Target, a peptidase A2 domain-containing protein from Bacillota: MKIEYREGLLFTSVDLVYQGRRKKINNIVIDTGASETIISSDIVEDLDIFADPNDKIVSYYGVGGSIHNAFVKTIDEIKIGESKIKKAELDFGLIDINGEINGLLGLDILIDTEVIIDLKNMILKF

Starting nanobody, numbered sequentially along the chain, as is the target: QWQLVESGGGLVQAGGSLRLSCTASGFIFTDFDMGWYRQTAGNEREWVAFIDKDGKPTYADSVKGRFTISRDNAKNTVYLQMNSLKPEDTAVYYCAARHLTSILGSPVWKQYWGQGTPVTVSS

Computed backbone of the complex, before any changes:
């Protein structure tokens, strides 16, 4: 599976399945420094993924004290290349870093897929 | 799947005591700072107390000397002992867990919230 190196970041794509709806999400950054995966809430509304009063909530606090809330959903499936994780718990919120990133793929998903990040060849190996 | 489950809330007379508990699952508990916040209707959540992963507590001025936070790492549980309760302590109390992570190389704190347990202090 190919990695796109641009703007100092490693870009890939994922497929999400939620309640029988499937979407490929491009412009996902591979972020091994992130403990958990977050997806932009703006690009998943056509999967019927919306905040619900009963959702678990997480908050992200920057060094300067800025706060961003995210809601948590259990997604039926997340797929990266040929690797699938069923019943994945993902954060959904604002990722307004530069307006071109649809999500951060963190260690929660990267470890569970057993992926090898091959920076020499710019590929994900499963 | 992570969870934070609060218990021990309820109705108590002013001057009384309550002990809140929060049990964490789906975390490596010893990697997390633990804390309590509270919220009244129409207001922002207010920090109450924090206990870091090394067991060092800190308190908001409004509760210092009356509330004690502690943790039991063997039980994945944080406690809030609330003594000398006042009507102004009436709120929904939320357990919180936090740890340091990063987003695109920038350090951030990620905080996980419980669902809350109501406490009512009657006069």
């Amino acid at each position: 599976m190919k990695i796109e190196y641009r703007e100092g970041l490693l870009f890939t794509s994922v497929d999400l399945v939620y309640q029988g709806r499937r979407k490929k999400i491009n412009n996902i950054v591979i972020d091994t420094g992130a403990s958990e995966t977050i997806i932009s809430s703006d690009i998943v509304e056509d999967l019927d993924i919306f905040a619900d009063p009963n959702d678990k909530i997480v908050s992200y606090y920057g060094v300067g004290g800025s706060i961003h809330n995210a809601f948590v959903k259990t997604i039926d499936e997340i797929k990266i290349g040929e690797s699938k994780i069923k019943k994945a718990e993902l954060d959904f919120g604002l990722i307004d870093i530069n307006g071109e990133i649809n999500g951060l793929l963190g260690l929660d998903i990267l470890i569970d897929t057993e992926v090898i990040i091959d920076l020499k060849n710019m590929i994900l190996k499963f | 799947q992570w969870q934070l489950v609060e218990s021990g809330g309820g109705l108590v007379q002013a001057g009384g005591s309550l002990r809140l508990s929060c049990t964490a699952s789906g975390f490596i508990f010893t990697d997390f700072d633990m804390g309590w916040y509270r919220q009244t209707a129409g207001n922002e959540r207010e920090w109450v107390a924090f206990i870091d992963k090394d067991g060092k507590p800190t308190y908001a001025d409004s509760v210092k000397g009356r509330f004690t936070i502690s943790r039991d790492n063997a039980k994945n549980t944080v406690y809030l002992q609330m003594n000398s309760l006042k009507p102004e302590d009436t709120a929904v109390y939320y357990c919180a867990a936090r740890h340091l992570t990063s987003i695109l190389g920038s350090p951030v704190w990620k905080q996980y919230w419980g669902q809350g347990t109501p406490v009512t202090v009657s006069s």

Every structure and binding effect below is computed, not measured.

## Step 1: position 110

What happens when the binder's CDR3 loop takes K to Y at position 110?

The swap is predicted to be severely damaging. Binder K110 forms salt bridges with target E36 and D91, lies against target V58 and Y60, and hydrogen-bonds to that Y60. The variant cannot be placed reliably, so its contacts are unknown, but losing a positive charge beside acidic residues is a likely cause.

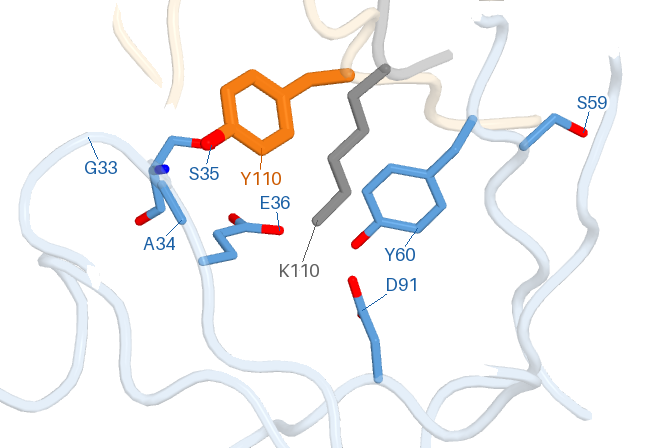
K to Y at position 110, laid onto the earlier pose, with the old side chain gray, the new one orange, and target residues including E36, Y60 and D91 blue. Only one of the repeated predictions is pictured each time, with dashes for its possible hydrogen bonds; the text follows the consensus of the predictions, so the two can differ.

## Step 2: positions 99, 102 and 109

How does the binder fare with H to L at position 99, S to N at position 102 and W to L at position 109, all in CDR3?

It ranks worse than the current lead, still the starting design. Binder L99 loses histidine's hydrogen bond to target S35, and N102 rests against target G33 without serine's hydrogen bonds. Binder L109 keeps both the backbone bond and the packing with target Y61. The lost bonds may matter, but no swap can be blamed alone.

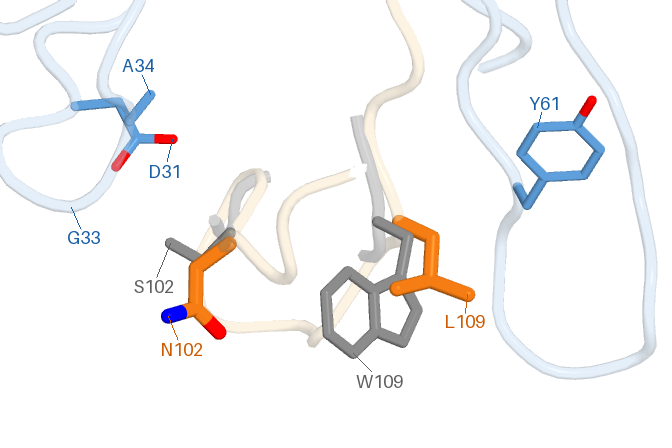
W to L at position 109 and S to N at position 102, near target G33 and Y61.

## Step 3: position 99

What does H to S at position 99 do by itself?

It is predicted to be tolerated, with no clear gain. The hydrogen bond to target S35 disappears and serine finds no lasting partner, which suggests that histidine's bond contributes little.

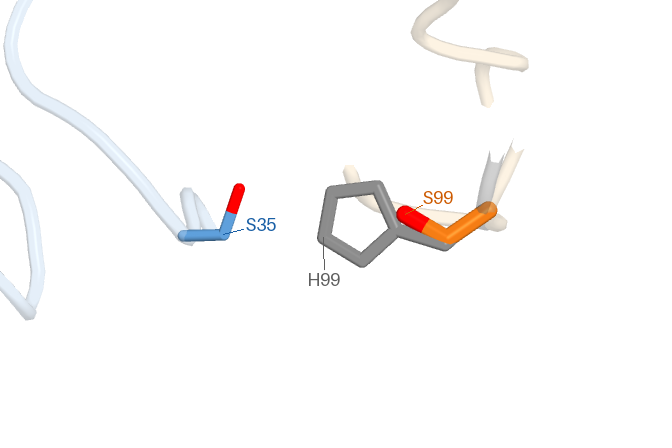
H to S at position 99, beside target S35.

## Step 4: position 112

How does Y to N at position 112, at the end of CDR3, compare?

The ranking is about the same. Tyrosine hydrogen-bonds to target E36 and lies against target E36 and V58, whereas asparagine keeps only the V58 contact. Binder K110 also loses its hydrogen bond to target Y60. These interactions appear dispensable here.

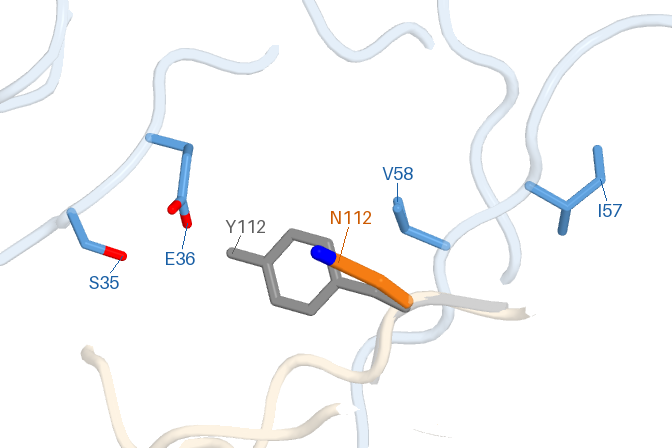
Y to N at position 112, with target E36 and V58.

## Step 5: position 108

What follows from V to I at position 108 in CDR3?

Predicted binding is essentially unchanged. Valine sits against target Y61 and G62, and isoleucine against target Y60 and Y61. The extra carbon seems to trade one modest contact for another.

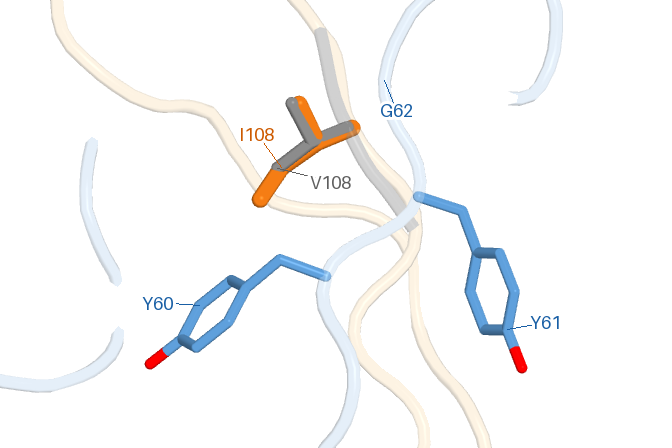
V to I at position 108, alongside target Y60, Y61 and G62.

## Step 6: positions 108, 109 and 111

What is the joint effect of V to Y at position 108, W to L at position 109 and Q to W at position 111?

Together these CDR3 swaps are predicted to weaken binding. Binder Y108 adds contact with target Y60. Binder L109 keeps its backbone bond to target Y61 but loses the packing, while W111 keeps its backbone bond to target S59 but lacks glutamine's hydrogen bond to that Y61. Elsewhere the loop shifts: binder T101 and I103 gain contacts, while backbone bonds to target G33 and S35 and contact with target V29 are lost. The swap at position 109 also occurs in step 2, making it a suspect, though neither step isolates it.

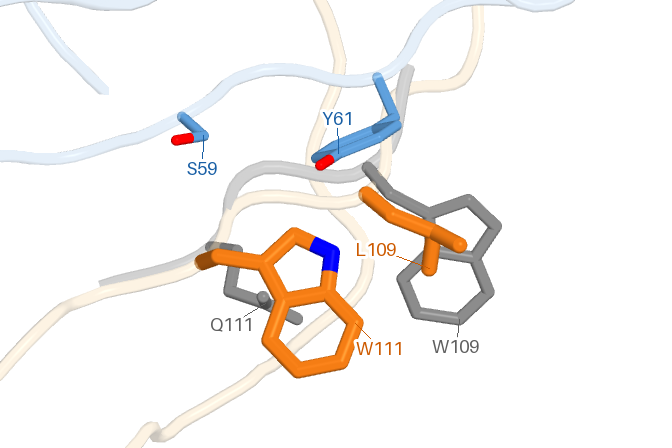
Q to W at position 111 and W to L at position 109, with target S59 and Y61.

## Step 7: position 108

Where does V to A at position 108 rank?

It comes out level with the current lead. Alanine only grazes target Y61 and G62, where valine makes fuller contact, so this packing probably supplies little.

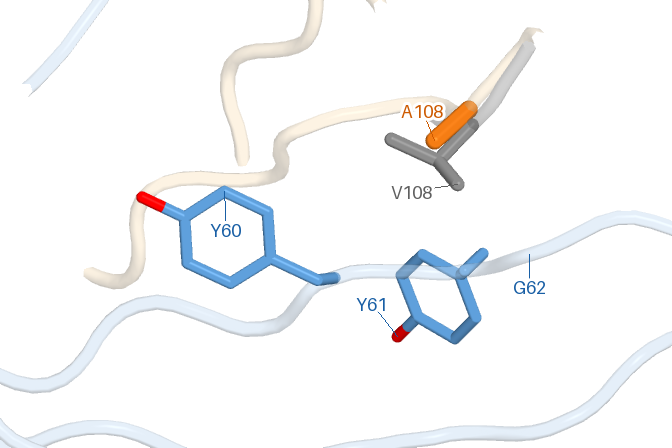
V to A at position 108, near target Y61 and G62.

## Step 8: position 110

How does the binder respond to K to F at position 110?

It ranks far worse. As with tyrosine, no trustworthy bound arrangement emerges. Phenylalanine cannot replace lysine's salt bridges to target E36 and D91, which supports the inference that this site needs a positive charge.

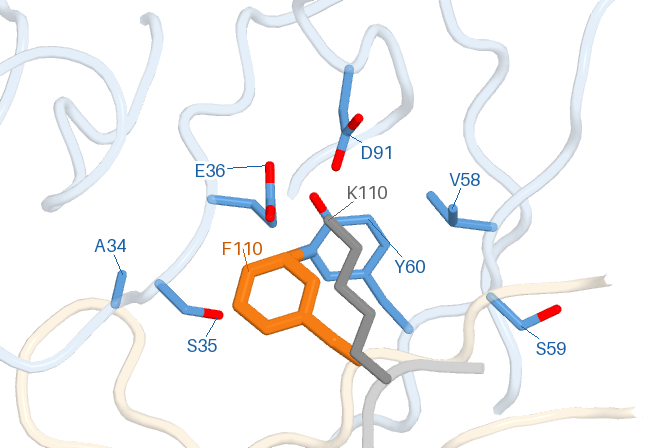
K to F at position 110, with target E36, V58, Y60 and D91.

## Step 9: position 104

What comes of L to R at position 104, in the middle of CDR3?

The swap is predicted to be damaging. The binder's leucine nestles among target V29, I97 and L104. Arginine keeps the backbone bond to target D31 but leaves that hydrophobic patch, lying against D31 instead. Nearby backbone bonds rearrange, and binder I103 loses contact with target L104. A charged side chain seems a poor match for this nonpolar surface.

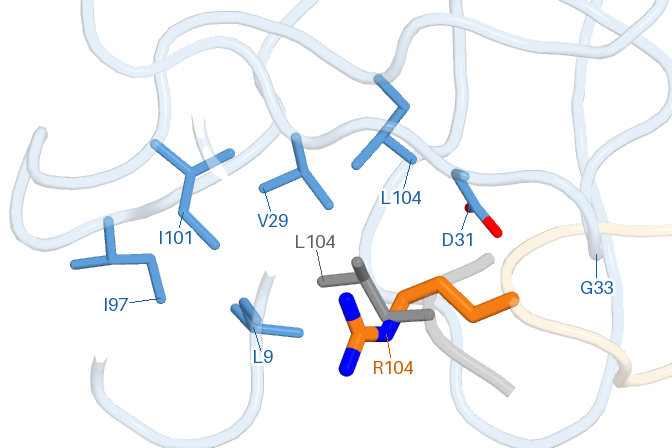
L to R at binder position 104, among target V29, D31, I97 and L104.

## Step 10: positions 99, 108 and 111

What if H to S at position 99, V to L at position 108 and Q to N at position 111 come together?

The set is predicted to be tolerated, and the starting design remains the current lead. Binder S99 again lacks the bond to target S35, while L108 and T101 gain contact with target Y60. Binder N111 loses the hydrogen bond to target Y61 but still lies against it and keeps its backbone bond to target S59, an interaction that needs no particular side chain.

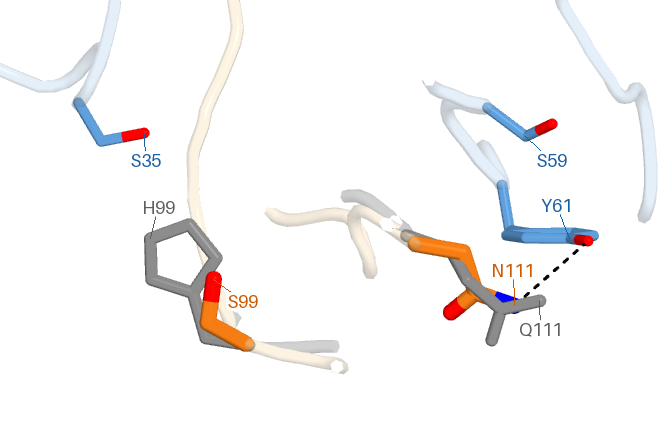
Q to N at position 111 and H to S at position 99, with target S35, S59 and Y61.

## Step 11: position 103

How does I to M at position 103 in CDR3 turn out?

It is predicted to strengthen binding and joins the current lead. Both side chains touch target Y60 and L104, so the contacts alone do not explain the gain. Methionine, longer and unbranched, may settle more comfortably between them.

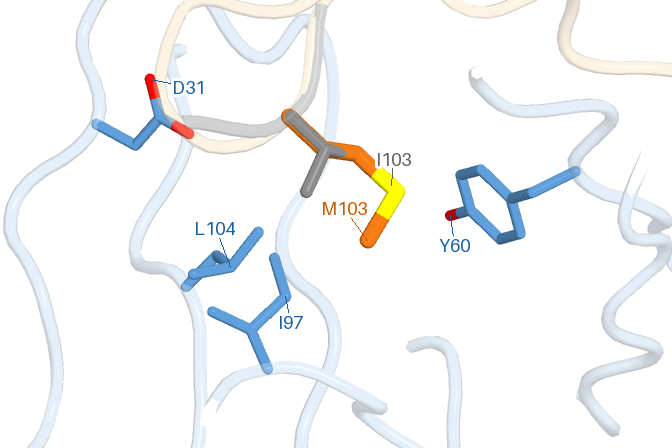
I to M at position 103, next to target Y60 and L104.

## Step 12: position 101

With M103 in place, what does T to D at position 101 in CDR3 do?

The swap is predicted to be advantageous and is carried forward. Aspartate keeps threonine's hydrogen bonds to the side chain and backbone of target S35 and now also presses against that residue. Its carboxylate may be the better hydrogen-bond acceptor here. Binder V108 gains contact with target Y60, although binder L104 loses target I97, and K110 loses its hydrogen bond to target Y60 and its salt bridge to target D91.

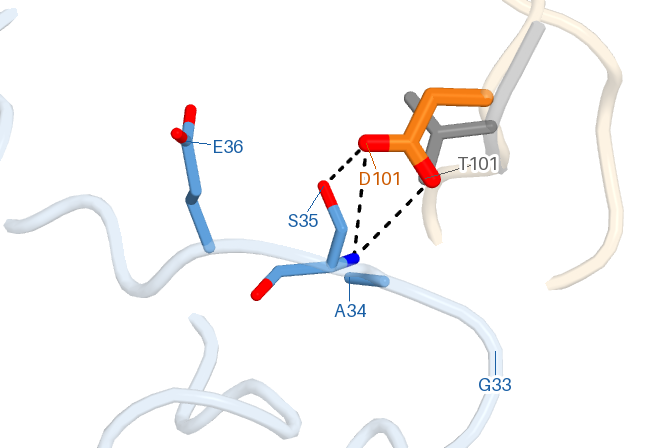
T to D at position 101, beside target A34, S35 and E36.

## Step 13: position 111

What is the effect of Q to Y at position 111?

The ranking hardly moves, and the swap is not kept. The backbone bond to target S59 persists. Tyrosine gains contact with target Y61 as binder W109 loses it, perhaps an even exchange. Binder K110 recovers its bonds to target Y60 and D91 without evident benefit.

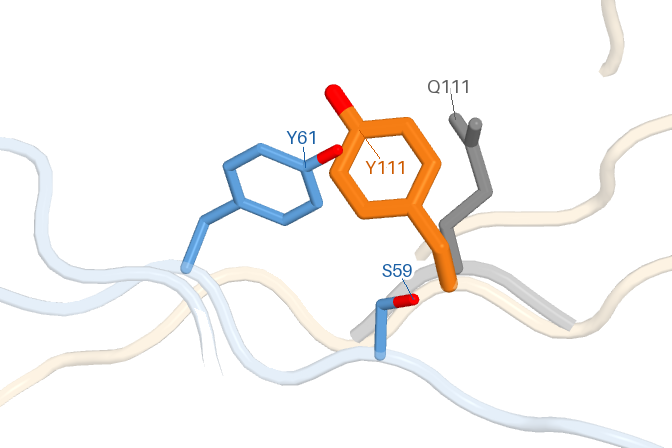
Q to Y at position 111, with target S59 and Y61.

## Step 14: positions 99, 102 and 111

How do H to R at position 99, S to H at position 102 and Q to N at position 111 fare together?

The variant ranks better and becomes the current lead. Where H99 only brushes target S35, R99 hydrogen-bonds to it and forms a salt bridge with target E36. That positive charge may offset binder D101, which now sits close to the same acid. Binder H102 skims target D31, G33 and A34 in place of serine's firmer contact with G33, and N111 gains contact with target Y61 as W109 loses it. Arginine is a plausible contributor, but its effect is not isolated.

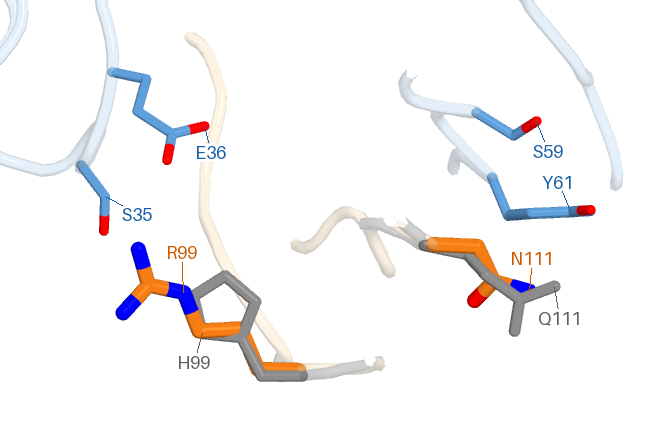
Q to N at position 111 and H to R at position 99, with target S35, E36, S59 and Y61.

## Step 15: positions 104, 111 and 112

What results from L to N at position 104, N to F at position 111 and Y to W at position 112?

The combination is predicted to weaken binding sharply. Binder F111 and W112 preserve their predecessors' contacts. Binder N104 trades target V29 for target L9, placing a polar amide among hydrophobic residues. Despite some gains elsewhere, binder R99 also loses its salt bridge to target E36. Step 9 makes position 104 the likeliest cause, though the other swaps may share the blame.

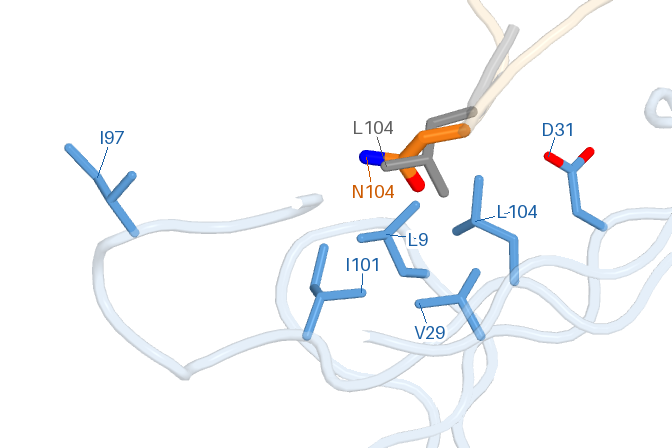
L to N at binder position 104, among target L9, V29, D31 and L104.

## Step 16: position 101

How does D to W at position 101 compare with the current lead?

It ranks far worse. Tryptophan lies against target A34, S35 and E36 but loses aspartate's hydrogen bonds to S35, and binder R99 loses its salt bridge to target E36. Since both threonine and aspartate make those hydrogen bonds, the site appears to prefer a compact polar group.

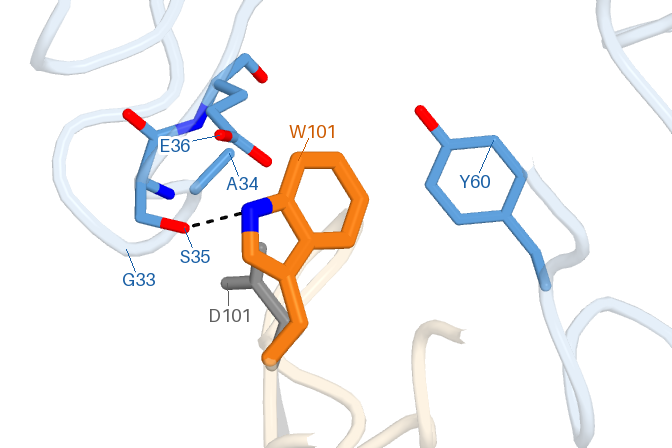
D to W at position 101, near target A34, S35 and E36.

## Step 17: position 110

What about K to R at position 110?

This swap is predicted to be damaging. Arginine keeps the salt bridge to target E36 and the contacts with target V58 and Y60, and even adds a hydrogen bond to Y60. However, binder V108 loses contact with target Y60 and Y61. The broader side chain may disturb the loop, suggesting that shape matters here as well as charge.

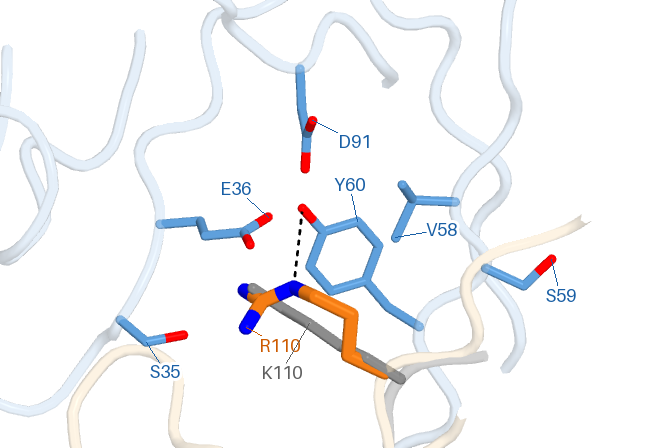
K to R at position 110, with target E36, V58 and Y60.

## Step 18: position 108

How does V to I at position 108 behave in the current lead?

It is predicted to be tolerated, with no clear gain, so valine stays. Isoleucine retains contact with target Y60 and Y61 and adds G62, while binder Q1 gains a hydrogen bond to the backbone of target K87. Added contacts need not raise a ranking.

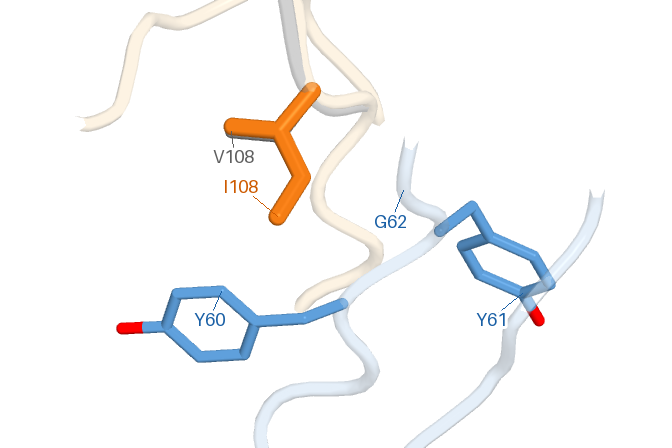
V to I at position 108, beside target Y60, Y61 and G62.

## What the predictions favor

The best design ranks far better than the start and has a confidently predicted interface. It carries R99, D101, H102, M103 and N111: QWQLVESGGGLVQAGGSLRLSCTASGFIFTDFDMGWYRQTAGNEREWVAFIDKDGKPTYADSVKGRFTISRDNAKNTVYLQMNSLKPEDTAVYYCAARRLDHMLGSPVWKNYWGQGTPVTVSS

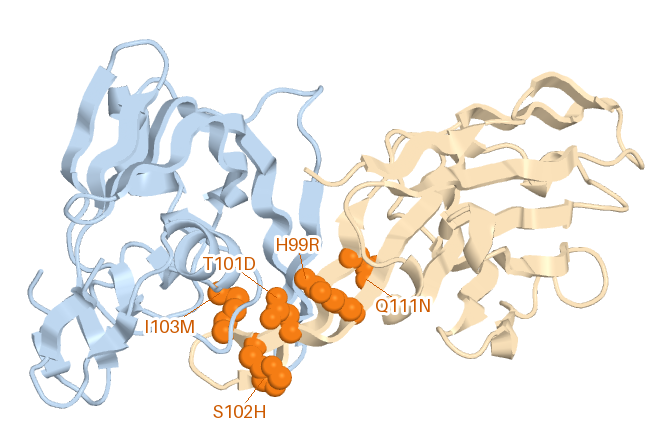
The final complex, with the target pale blue, the binder pale orange and the side chains that differ from the start as orange spheres.

The predictions favor a binder whose backbone at positions 109, 111 and 113 pairs with the target strand at Y61, S59 and I57. Framework residues Q1 and W2 add contacts, though their importance is untested.

Among binder side chains, the clearest preferences are lysine at 110, facing target E36; leucine at 104, against the hydrophobic patch around target V29; methionine over isoleucine at 103, between target Y60 and L104; and a compact hydrogen-bond acceptor at 101, best aspartate, beside target S35. Arginine at 99 reaches target E36 and is favored as part of a combination. Binder positions 108 and 111 accept a range of sizes, and 112 tolerates asparagine.

The predictions argue against aromatic residues or even arginine at 110, a bulky ring at 101, and arginine at 104. Less certainly, because they appear only alongside other swaps, asparagine at 104 and leucine at 109 are also disfavored.